Side-chain preferences of a minibinder for a DinB-like protein

The site on this DinB-like domain-containing protein from Chloroflexota poses a problem of mixed chemistry. Aromatic and aliphatic side chains lie among histidines, arginines and glutamines, so a binder must cover nonpolar surface without stranding polar groups. All structures and binding outcomes here come from computation, not experiment.

Target sequence: MPTAQKLIQSFQTTTWLINKQAEGLSHEQMLLQLPFRGNCFNWILGHIVTNRDKVLVLLGEEPQFSEDEVSRYVRGSDPVVGAETAVDSQRLLEAVQTSQSKIETALVKIDPAALAAIYSEEHNITVGERINGLHWHETYHTGQLEILRQLAGTNDRIVG

Starting binder sequence: SFKVMLALMANKELNNKFEEFMEFGPKKKEEVEKFIEEMRPFFEDDPELYEEFREFVKDMFLG

This is the structural model for those sequences.
């Protein structure tokens, strides 16, 4: 059973990693297309932070993104192909920071019984376990950001 | 593992199955081993990469 403090530390770690991987990259660099068909940095970043809306809602907080914005970053959506459809990358990074602050504030004061409550009887998981699974999901994607940063550094003009 | 992450990023079906496996909470050792075996067909032409994938998944879920 994950504790509130463990969850806070987990999200602090991935927040730090996300910022580290984004350091020095412009919006345009985050939209660079991969040499293989895959999602760009902006897409992965958007996927991470729009999924944090699920964590926020579980903690009783308001989501940060509209349904339209979320739909651009769901699993199975097309790779981001143009700047017109992408959410601004700086806004996504600011939303990562804002979500971290909201998650910490909510978890510091949370009743432990709320984390122990059943989220899904079918999957036999608690609310705390669901939040931890959502964090695991973003941890996987922070690894993808690391790969994408390395490729951007070696192939600055992938689309050009 | 860089090579394993690239394989996941380059193969949509493999990536989708990996994300599905991740979705609901902690995994038991038996579930992890079963998942690893189920993914073997994606690596039929590269048994060395399959072993790297196996270790990557074990490290991620069983630490």
């Amino acid at each position: 059973m994950p504790t509130a403090q463990k969850l806070i530390q987990s999200f602090q770690t991935t927040t730090w990693l996300i910022n580290k991987q984004a350091e020095g990259l412009s919006h345009e660099q985050m939209l660079l297309q991969l040499p293989f068909r895959g999602n760009c940095f902006n897409w992965i970043l958007g996927h991470i932070v729009t999924n944090r809306d699920k964590v926020l809602v579980l903690l009783g907080e308001e989501p940060q993104f509209s349904e339209d914005e979320v739909s651009r970053y769901v699993r199975g959506s097309d790779p981001v192909v143009g700047a017109e459809t992408a959410v601004d990358s700086q806004r996504l990074l600011e939303a990562v920071q804002t979500s971290q602050s909201k998650i910490e504030t909510a978890l510091v004061k949370i009743d432990p019984a709320a984390l122990a409550a059943i989220y899904s009887e079918e999957h036999n998981i608690t609310v705390g376990e669901r939040i931890n699974g959502l964090h695991w999901h973003e941890t996987y994607h922070t690894g993808q950001l690391e790969i994408l940063r390395q490729l951007a550094g070696t192939n600055d003009r992938i689309v050009g | 593992s860089f090579k394993v992450m690239l394989a996941l990023m380059a193969n949509k079906e493999l990536n989708n199955k990996f994300e599905e496996f991740m979705e609901f909470g902690p995994k038991k050792k038996e579930e992890v081993e079963k998942f690893i075996e189920e993914m073997r067909p994606f690596f039929e032409d590269d048994p060395e990469l399959y072993e790297e994938f196996r270790e990557f998944v074990k490290d991620m879920f069983l630490g």

Mutations are made in the 63-residue binder. Each mutant is built on and compared with the baseline, the best design up to that point.

The M9V + E19Y mutant is predicted to bind less strongly and is not carried forward. In the baseline, binder Met9 on helix 1 lies against target Phe36, Gln144, Ile147 and Leu148. Binder Glu19 on helix 2 forms a salt bridge with target Arg75 and a hydrogen bond with His137. The mutant cannot be placed reliably on the target, so either the shorter side chain or the lost charge could be responsible.

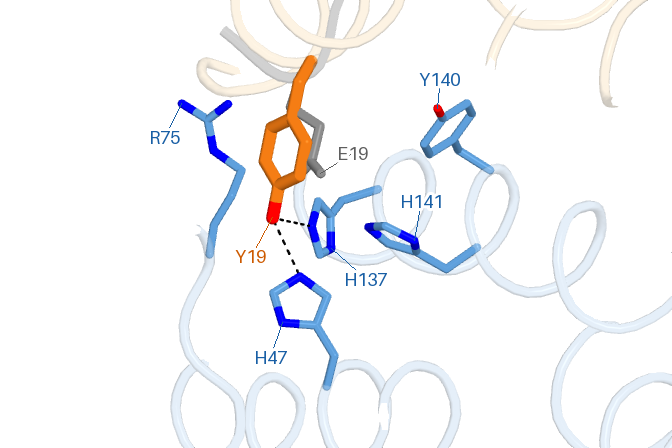
E19Y near target His47, Arg75, His137 and His141, with the old side chain gray, the new one orange and target residues blue. Here and below, any dashes link polar atoms that lie close in one sampled model; the text counts only contacts that most of the models share.

N16G, compared with the baseline, produces about equivalent predicted binding and is not adopted. Binder position 16 on helix 2 only grazes target Arg75 with either residue, suggesting that the asparagine contributes little.

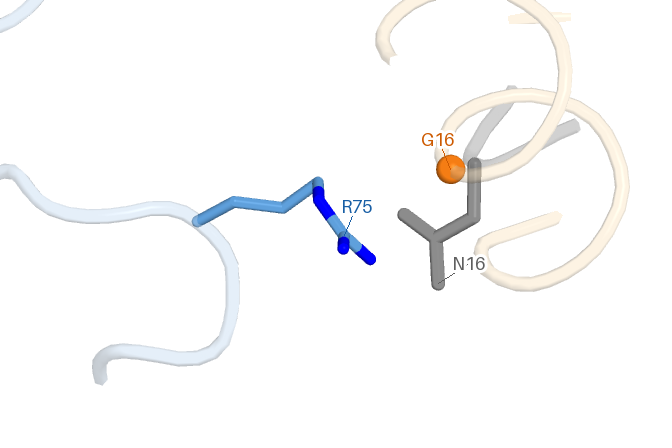
N16G beside target Arg75.

The short version for L6S + M9E + M60L: worse predicted binding, so the baseline stands. Binder Leu6 and Met9 normally cover target Phe36, while binder Met60 on helix 4 rests on target Trp136. No reliable pose emerges for the mutant. Polar groups facing a nonpolar patch are a plausible cause, but the mutations are not tested separately.

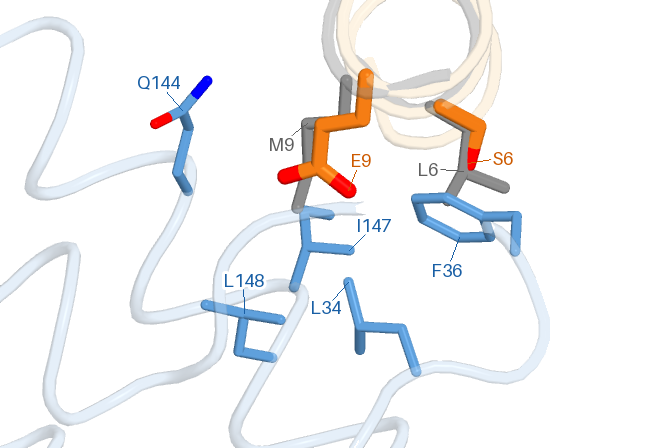
M9E and L6S laid onto the earlier design's pose, near target Leu34, Phe36, Gln144, Ile147 and Leu148.

Against the baseline, L8Y is predicted to make a poorer binder and is dropped. Binder Leu8 on helix 1 sits against target Tyr140. The larger, more polar tyrosine may not fit there, although the mutant's placement is too uncertain to show this.

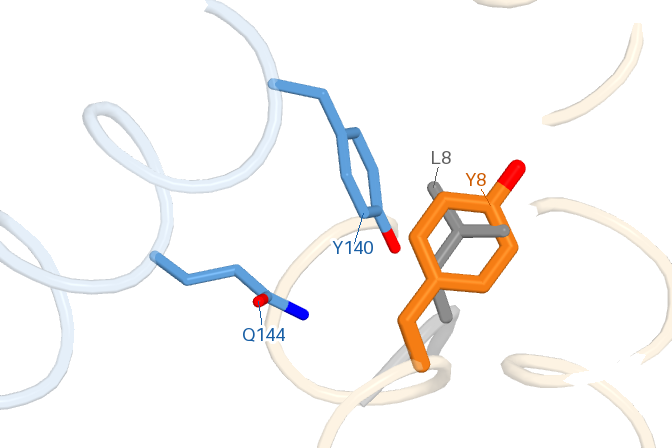
L8Y near target Tyr140 and Gln144.

The A10K + N15E mutant is predicted to bind more strongly and becomes the baseline. Binder Ala10 hardly reaches target Phe36, whereas the long lysine chain lies against it. Binder Glu15 keeps the hydrogen bond that asparagine makes to target Tyr140, also packs against that ring, and adds a hydrogen bond to target Gln144. Greater reach may help at either position.

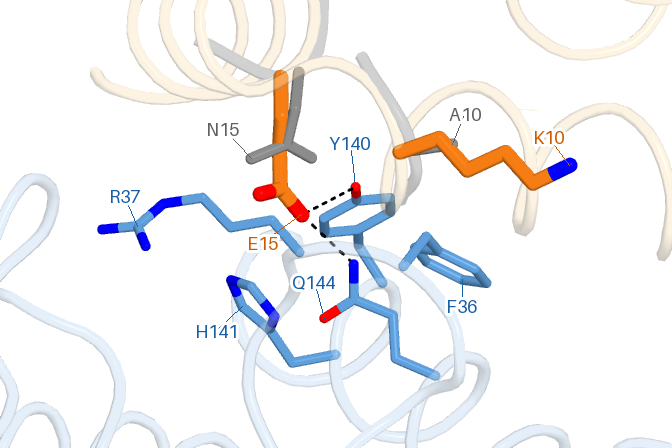
N15E and A10K near target Phe36, Tyr140 and Gln144.

N16H + M22T produces looser predicted binding than the baseline and is discarded. Binder position 16 touches target Arg75 before and after. Binder Met22 on helix 2 covers target His137 and Tyr140, but the short threonine only brushes Gly133 and His137. Binder Met5 also loses target Gln144. Reduced packing at position 22 is the more apparent explanation, though unproven.

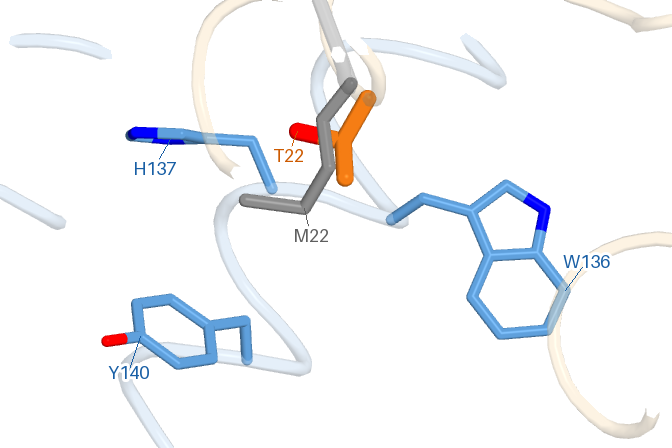
M22T near target Trp136, His137 and Tyr140.

For F2I + F18Y + F61L, the predicted result is no real change in binding, and the baseline stays. Binder Ile2 gives up phenylalanine's contact with target Ile147. Binder Tyr18 still meets target Tyr140, binder Leu61 still meets target Trp136, and binder Pro26 joins it there. These positions appear tolerant, unless gains and losses cancel.

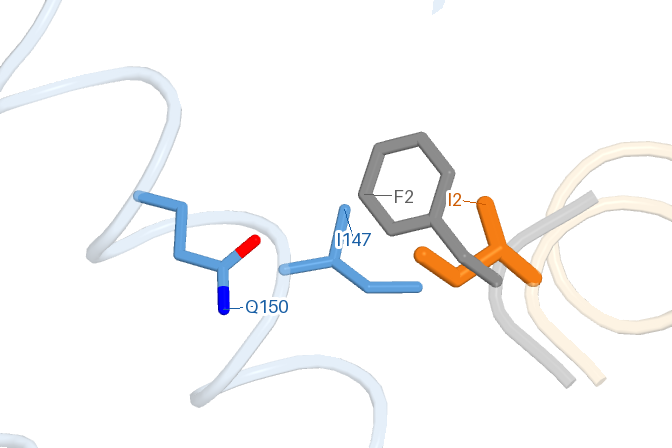
F2I near target Ile147 and Gln150.

Against the baseline, M60F is predicted to make a better binder and is carried forward. Binder Met60 at this stage touches only target Tyr140, while phenylalanine spans Trp136, Thr139 and Tyr140. A broad nonpolar ring seems to suit this aromatic surface. In a binder loop, Pro26 shifts from target Glu129 to Trp136, and Lys27 gains a salt bridge to target Glu129 and a hydrogen bond to the Asn124 backbone. These gains apparently outweigh contacts lost by binder Met9 and Asn16.

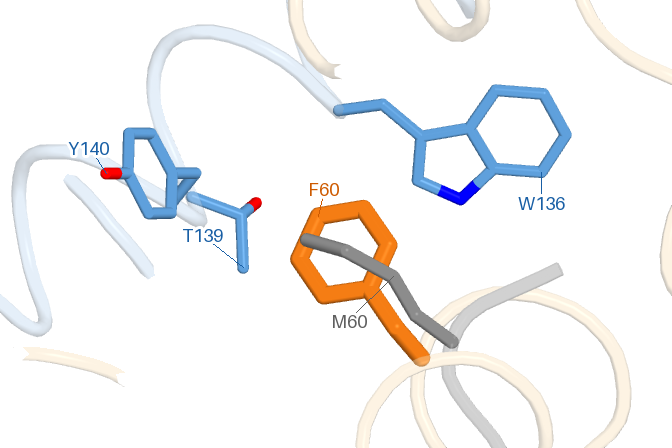
M60F against target Trp136, Thr139 and Tyr140.

The F18I + F24Y + F60S mutant is expected to bind far less strongly and is set aside. Binder Ile18 retains little of phenylalanine's contact with target Tyr140, while binder Tyr24 keeps target His123 and adds Ile125. Binder Ser60 touches target Trp136 and makes a backbone hydrogen bond with it, but abandons Thr139 and Tyr140. Binder Pro26 also leaves Trp136. Uncovering the target's aromatic surface may account for the decline.

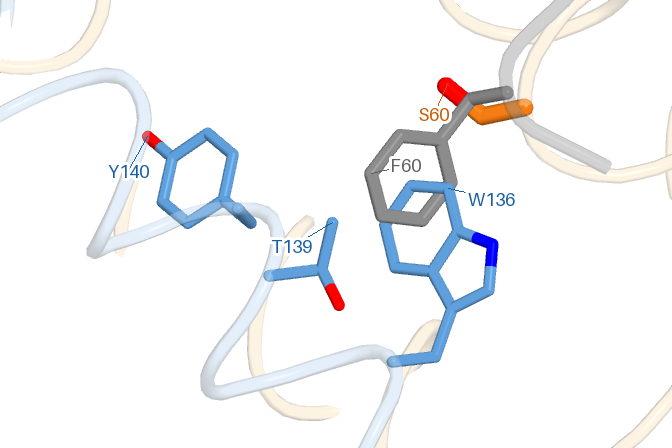
F60S near target Trp136, Thr139 and Tyr140.

E23V produces tighter predicted binding and becomes the new baseline. Binder Glu23 on helix 2 forms a salt bridge with target Arg130, which valine trades for packing against target His137. Burying charge is costly, so a compact nonpolar group may be worth more here than the ion pair.

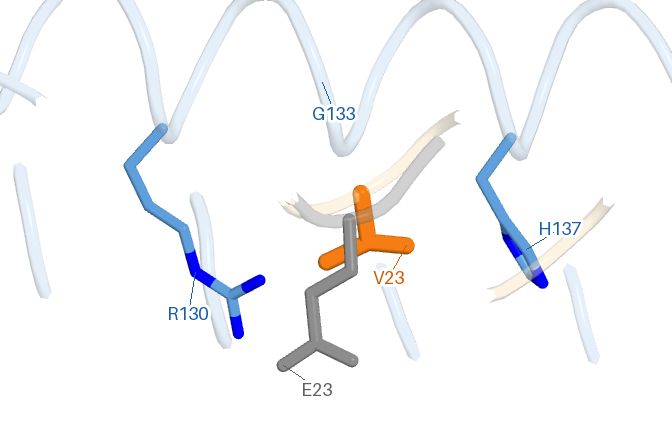
E23V near target Arg130, Gly133 and His137.

The short version for F60Y: much worse predicted binding, so phenylalanine stays. Binder Tyr60 still rests on target Trp136 and Thr139 and forms hydrogen bonds to the backbone of Trp136 and Tyr140, but no longer packs on Tyr140. Binder Val23 gains a backbone hydrogen bond to target Arg130. However, binder Lys27 replaces Pro26 on target Trp136 and loses its polar links to Asn124 and Glu129. Accommodating the hydroxyl appears to disturb the wider interface.

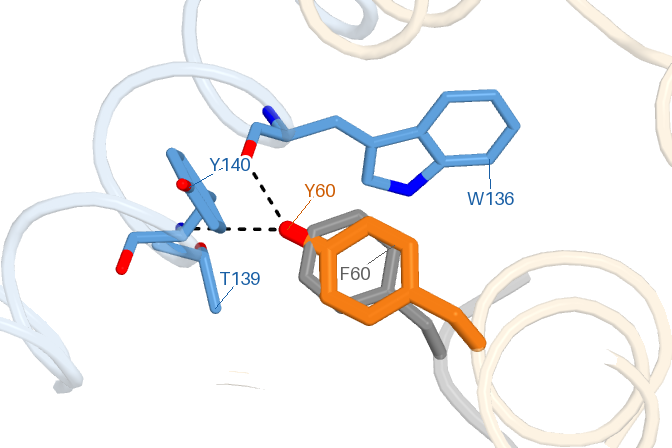
F60Y near target Trp136, Thr139 and Tyr140.

Against the baseline, M9I is predicted to make a much poorer binder and is not kept. Binder Met9 here contacts target Phe36 and Gln144. Isoleucine keeps Gln144 and picks up Arg37 and Ile147 but loses Phe36, and binder Glu19 loses its packing on target Arg75 and its hydrogen bond to His137. Since both side chains are nonpolar, methionine's length and unbranched shape seem to matter.

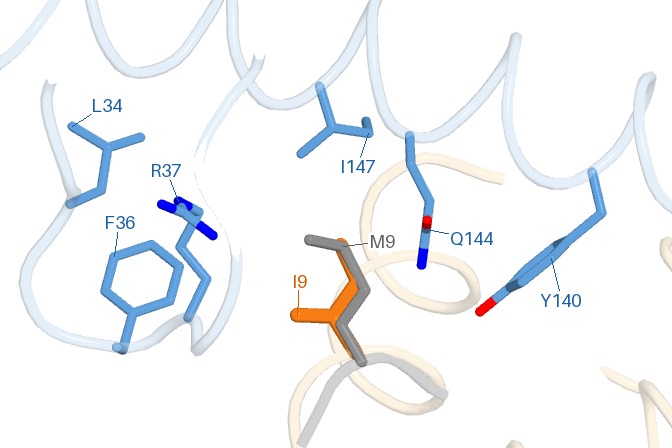
M9I near target Phe36, Arg37, Gln144 and Ile147.

The N16G + E20D + F24L mutant is expected to bind more strongly and takes over as the baseline. Binder Gly16 now makes a backbone hydrogen bond with target Arg75, and binder Asp20 forms a salt bridge to it, where glutamate has no lasting contact. Binder Leu24 preserves the contact with target His123. Binder Val23 gains packing on target Arg130 and Leu134 and a backbone hydrogen bond to Arg130, while binder Glu19 stops packing on Arg75. N16G alone is neutral in the starting design, so the benefit may need the other mutations.

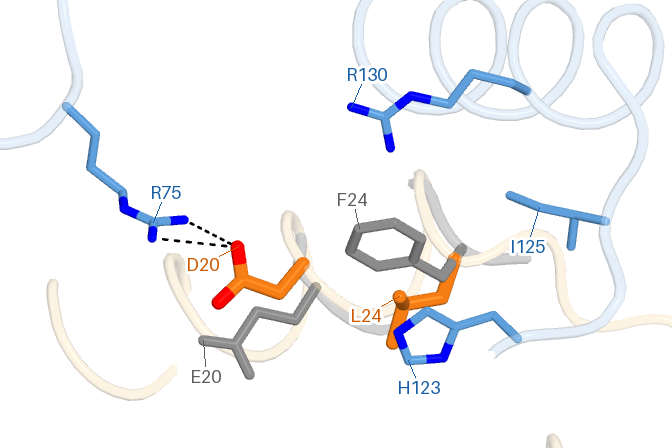
F24L and E20D near target Arg75, His123, Ile125 and Arg130.

K10W + K12R + E19N produces much looser predicted binding and is rejected. Binder Trp10 meets target Phe36 as lysine does. Binder Lys12 only grazes target Asn39, whereas arginine brings its positive charge close to target Arg37. Binder Glu19 forms hydrogen bonds to target His47, His137 and His141 and a salt bridge to Arg75, but asparagine merely rests on His137. Binder Val23 also loses packing on target Arg130 and Leu134. The broken polar network and charge repulsion may both contribute.

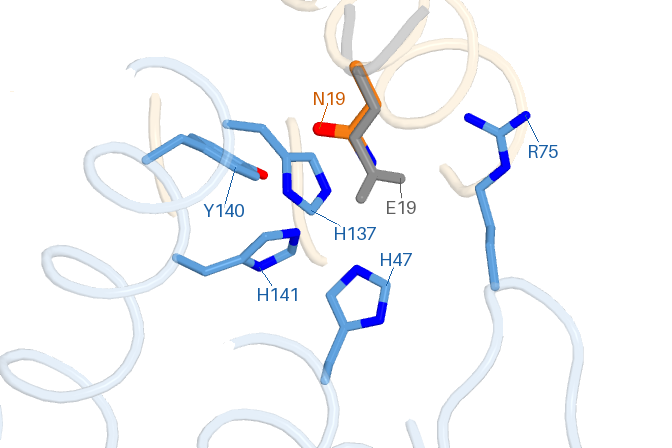
E19N near target His47, Arg75, His137 and His141.

For M9S + F18I, the predicted result is much worse binding, and the baseline is retained. Binder Ser9 touches target Phe36 and forms a hydrogen bond with Gln144, but lacks methionine's contacts with Ile147 and Leu148. Binder Ile18 loses target Tyr140. The new hydrogen bond seems a poor exchange for the nonpolar packing lost at these positions.

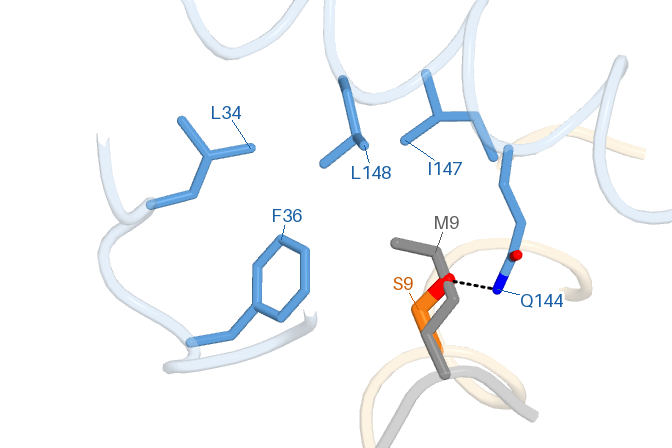
M9S near target Phe36, Gln144, Ile147 and Leu148.

Against the present baseline, L8Y is predicted to make a much poorer binder and is again dropped. Binder position 8 contacts target Tyr140 with either side chain, so the contacts do not explain the loss.

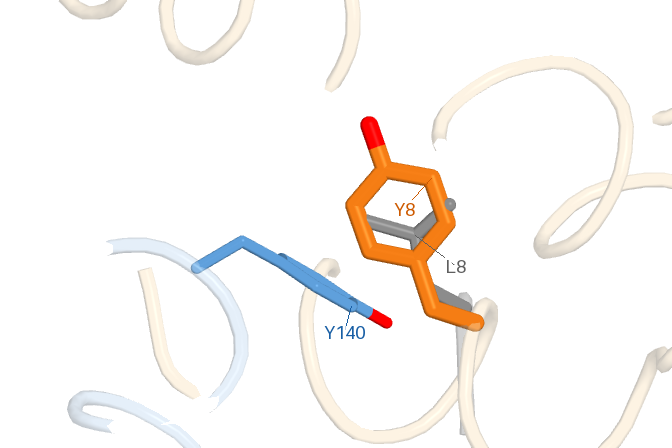
L8Y beside target Tyr140.

The best design overall carries A10K + N15E + N16G + E20D + E23V + F24L + M60F. It is predicted to bind far better than the starting design, with a confidently modelled interface.

Final binder sequence: SFKVMLALMKNKELEGKFEDFMVLGPKKKEEVEKFIEEMRPFFEDDPELYEEFREFVKDFFLG

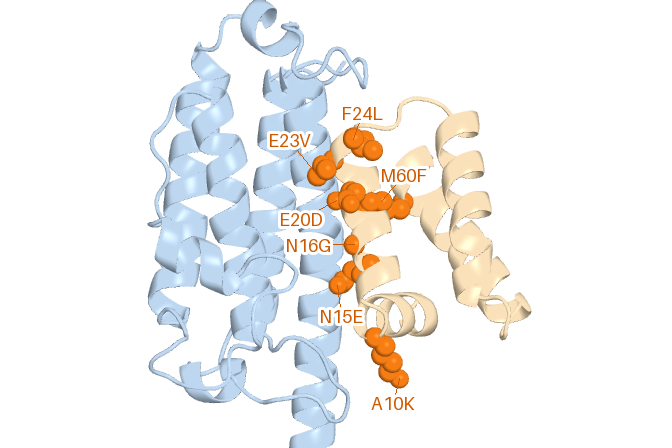
The final complex, with the target pale blue, the binder pale orange and side chains that differ from the start as orange spheres.

The predictions favor nonpolar side chains of particular shapes. Binder position 9 suits the long, flexible methionine against target Phe36, Gln144, Ile147 and Leu148, flanked by binder Met5 and Leu6. Target Trp136 and Tyr140 are best covered by phenylalanine at binder position 60 and leucine at 8, with less direct support for an aromatic ring at 18 and methionine at 22. Position 23 prefers a compact valine to glutamate.

The favored polar arrangement places binder Glu19 among target His47, His137, His141 and Arg75, with binder Asp20 and the Gly16 backbone also engaging Arg75. Binder Glu15 bridges target Tyr140 and Gln144, and binder Lys27 pairs with target Glu129, although none of these positions is shown to help on its own. The predictions argue against tyrosine at binder positions 8 and 60 and isoleucine at 9. From combined mutants, they also caution against short or polar residues at 9, 22 and 60, isoleucine at 18, removing the acid at 19, and placing arginine at 12 near target Arg37.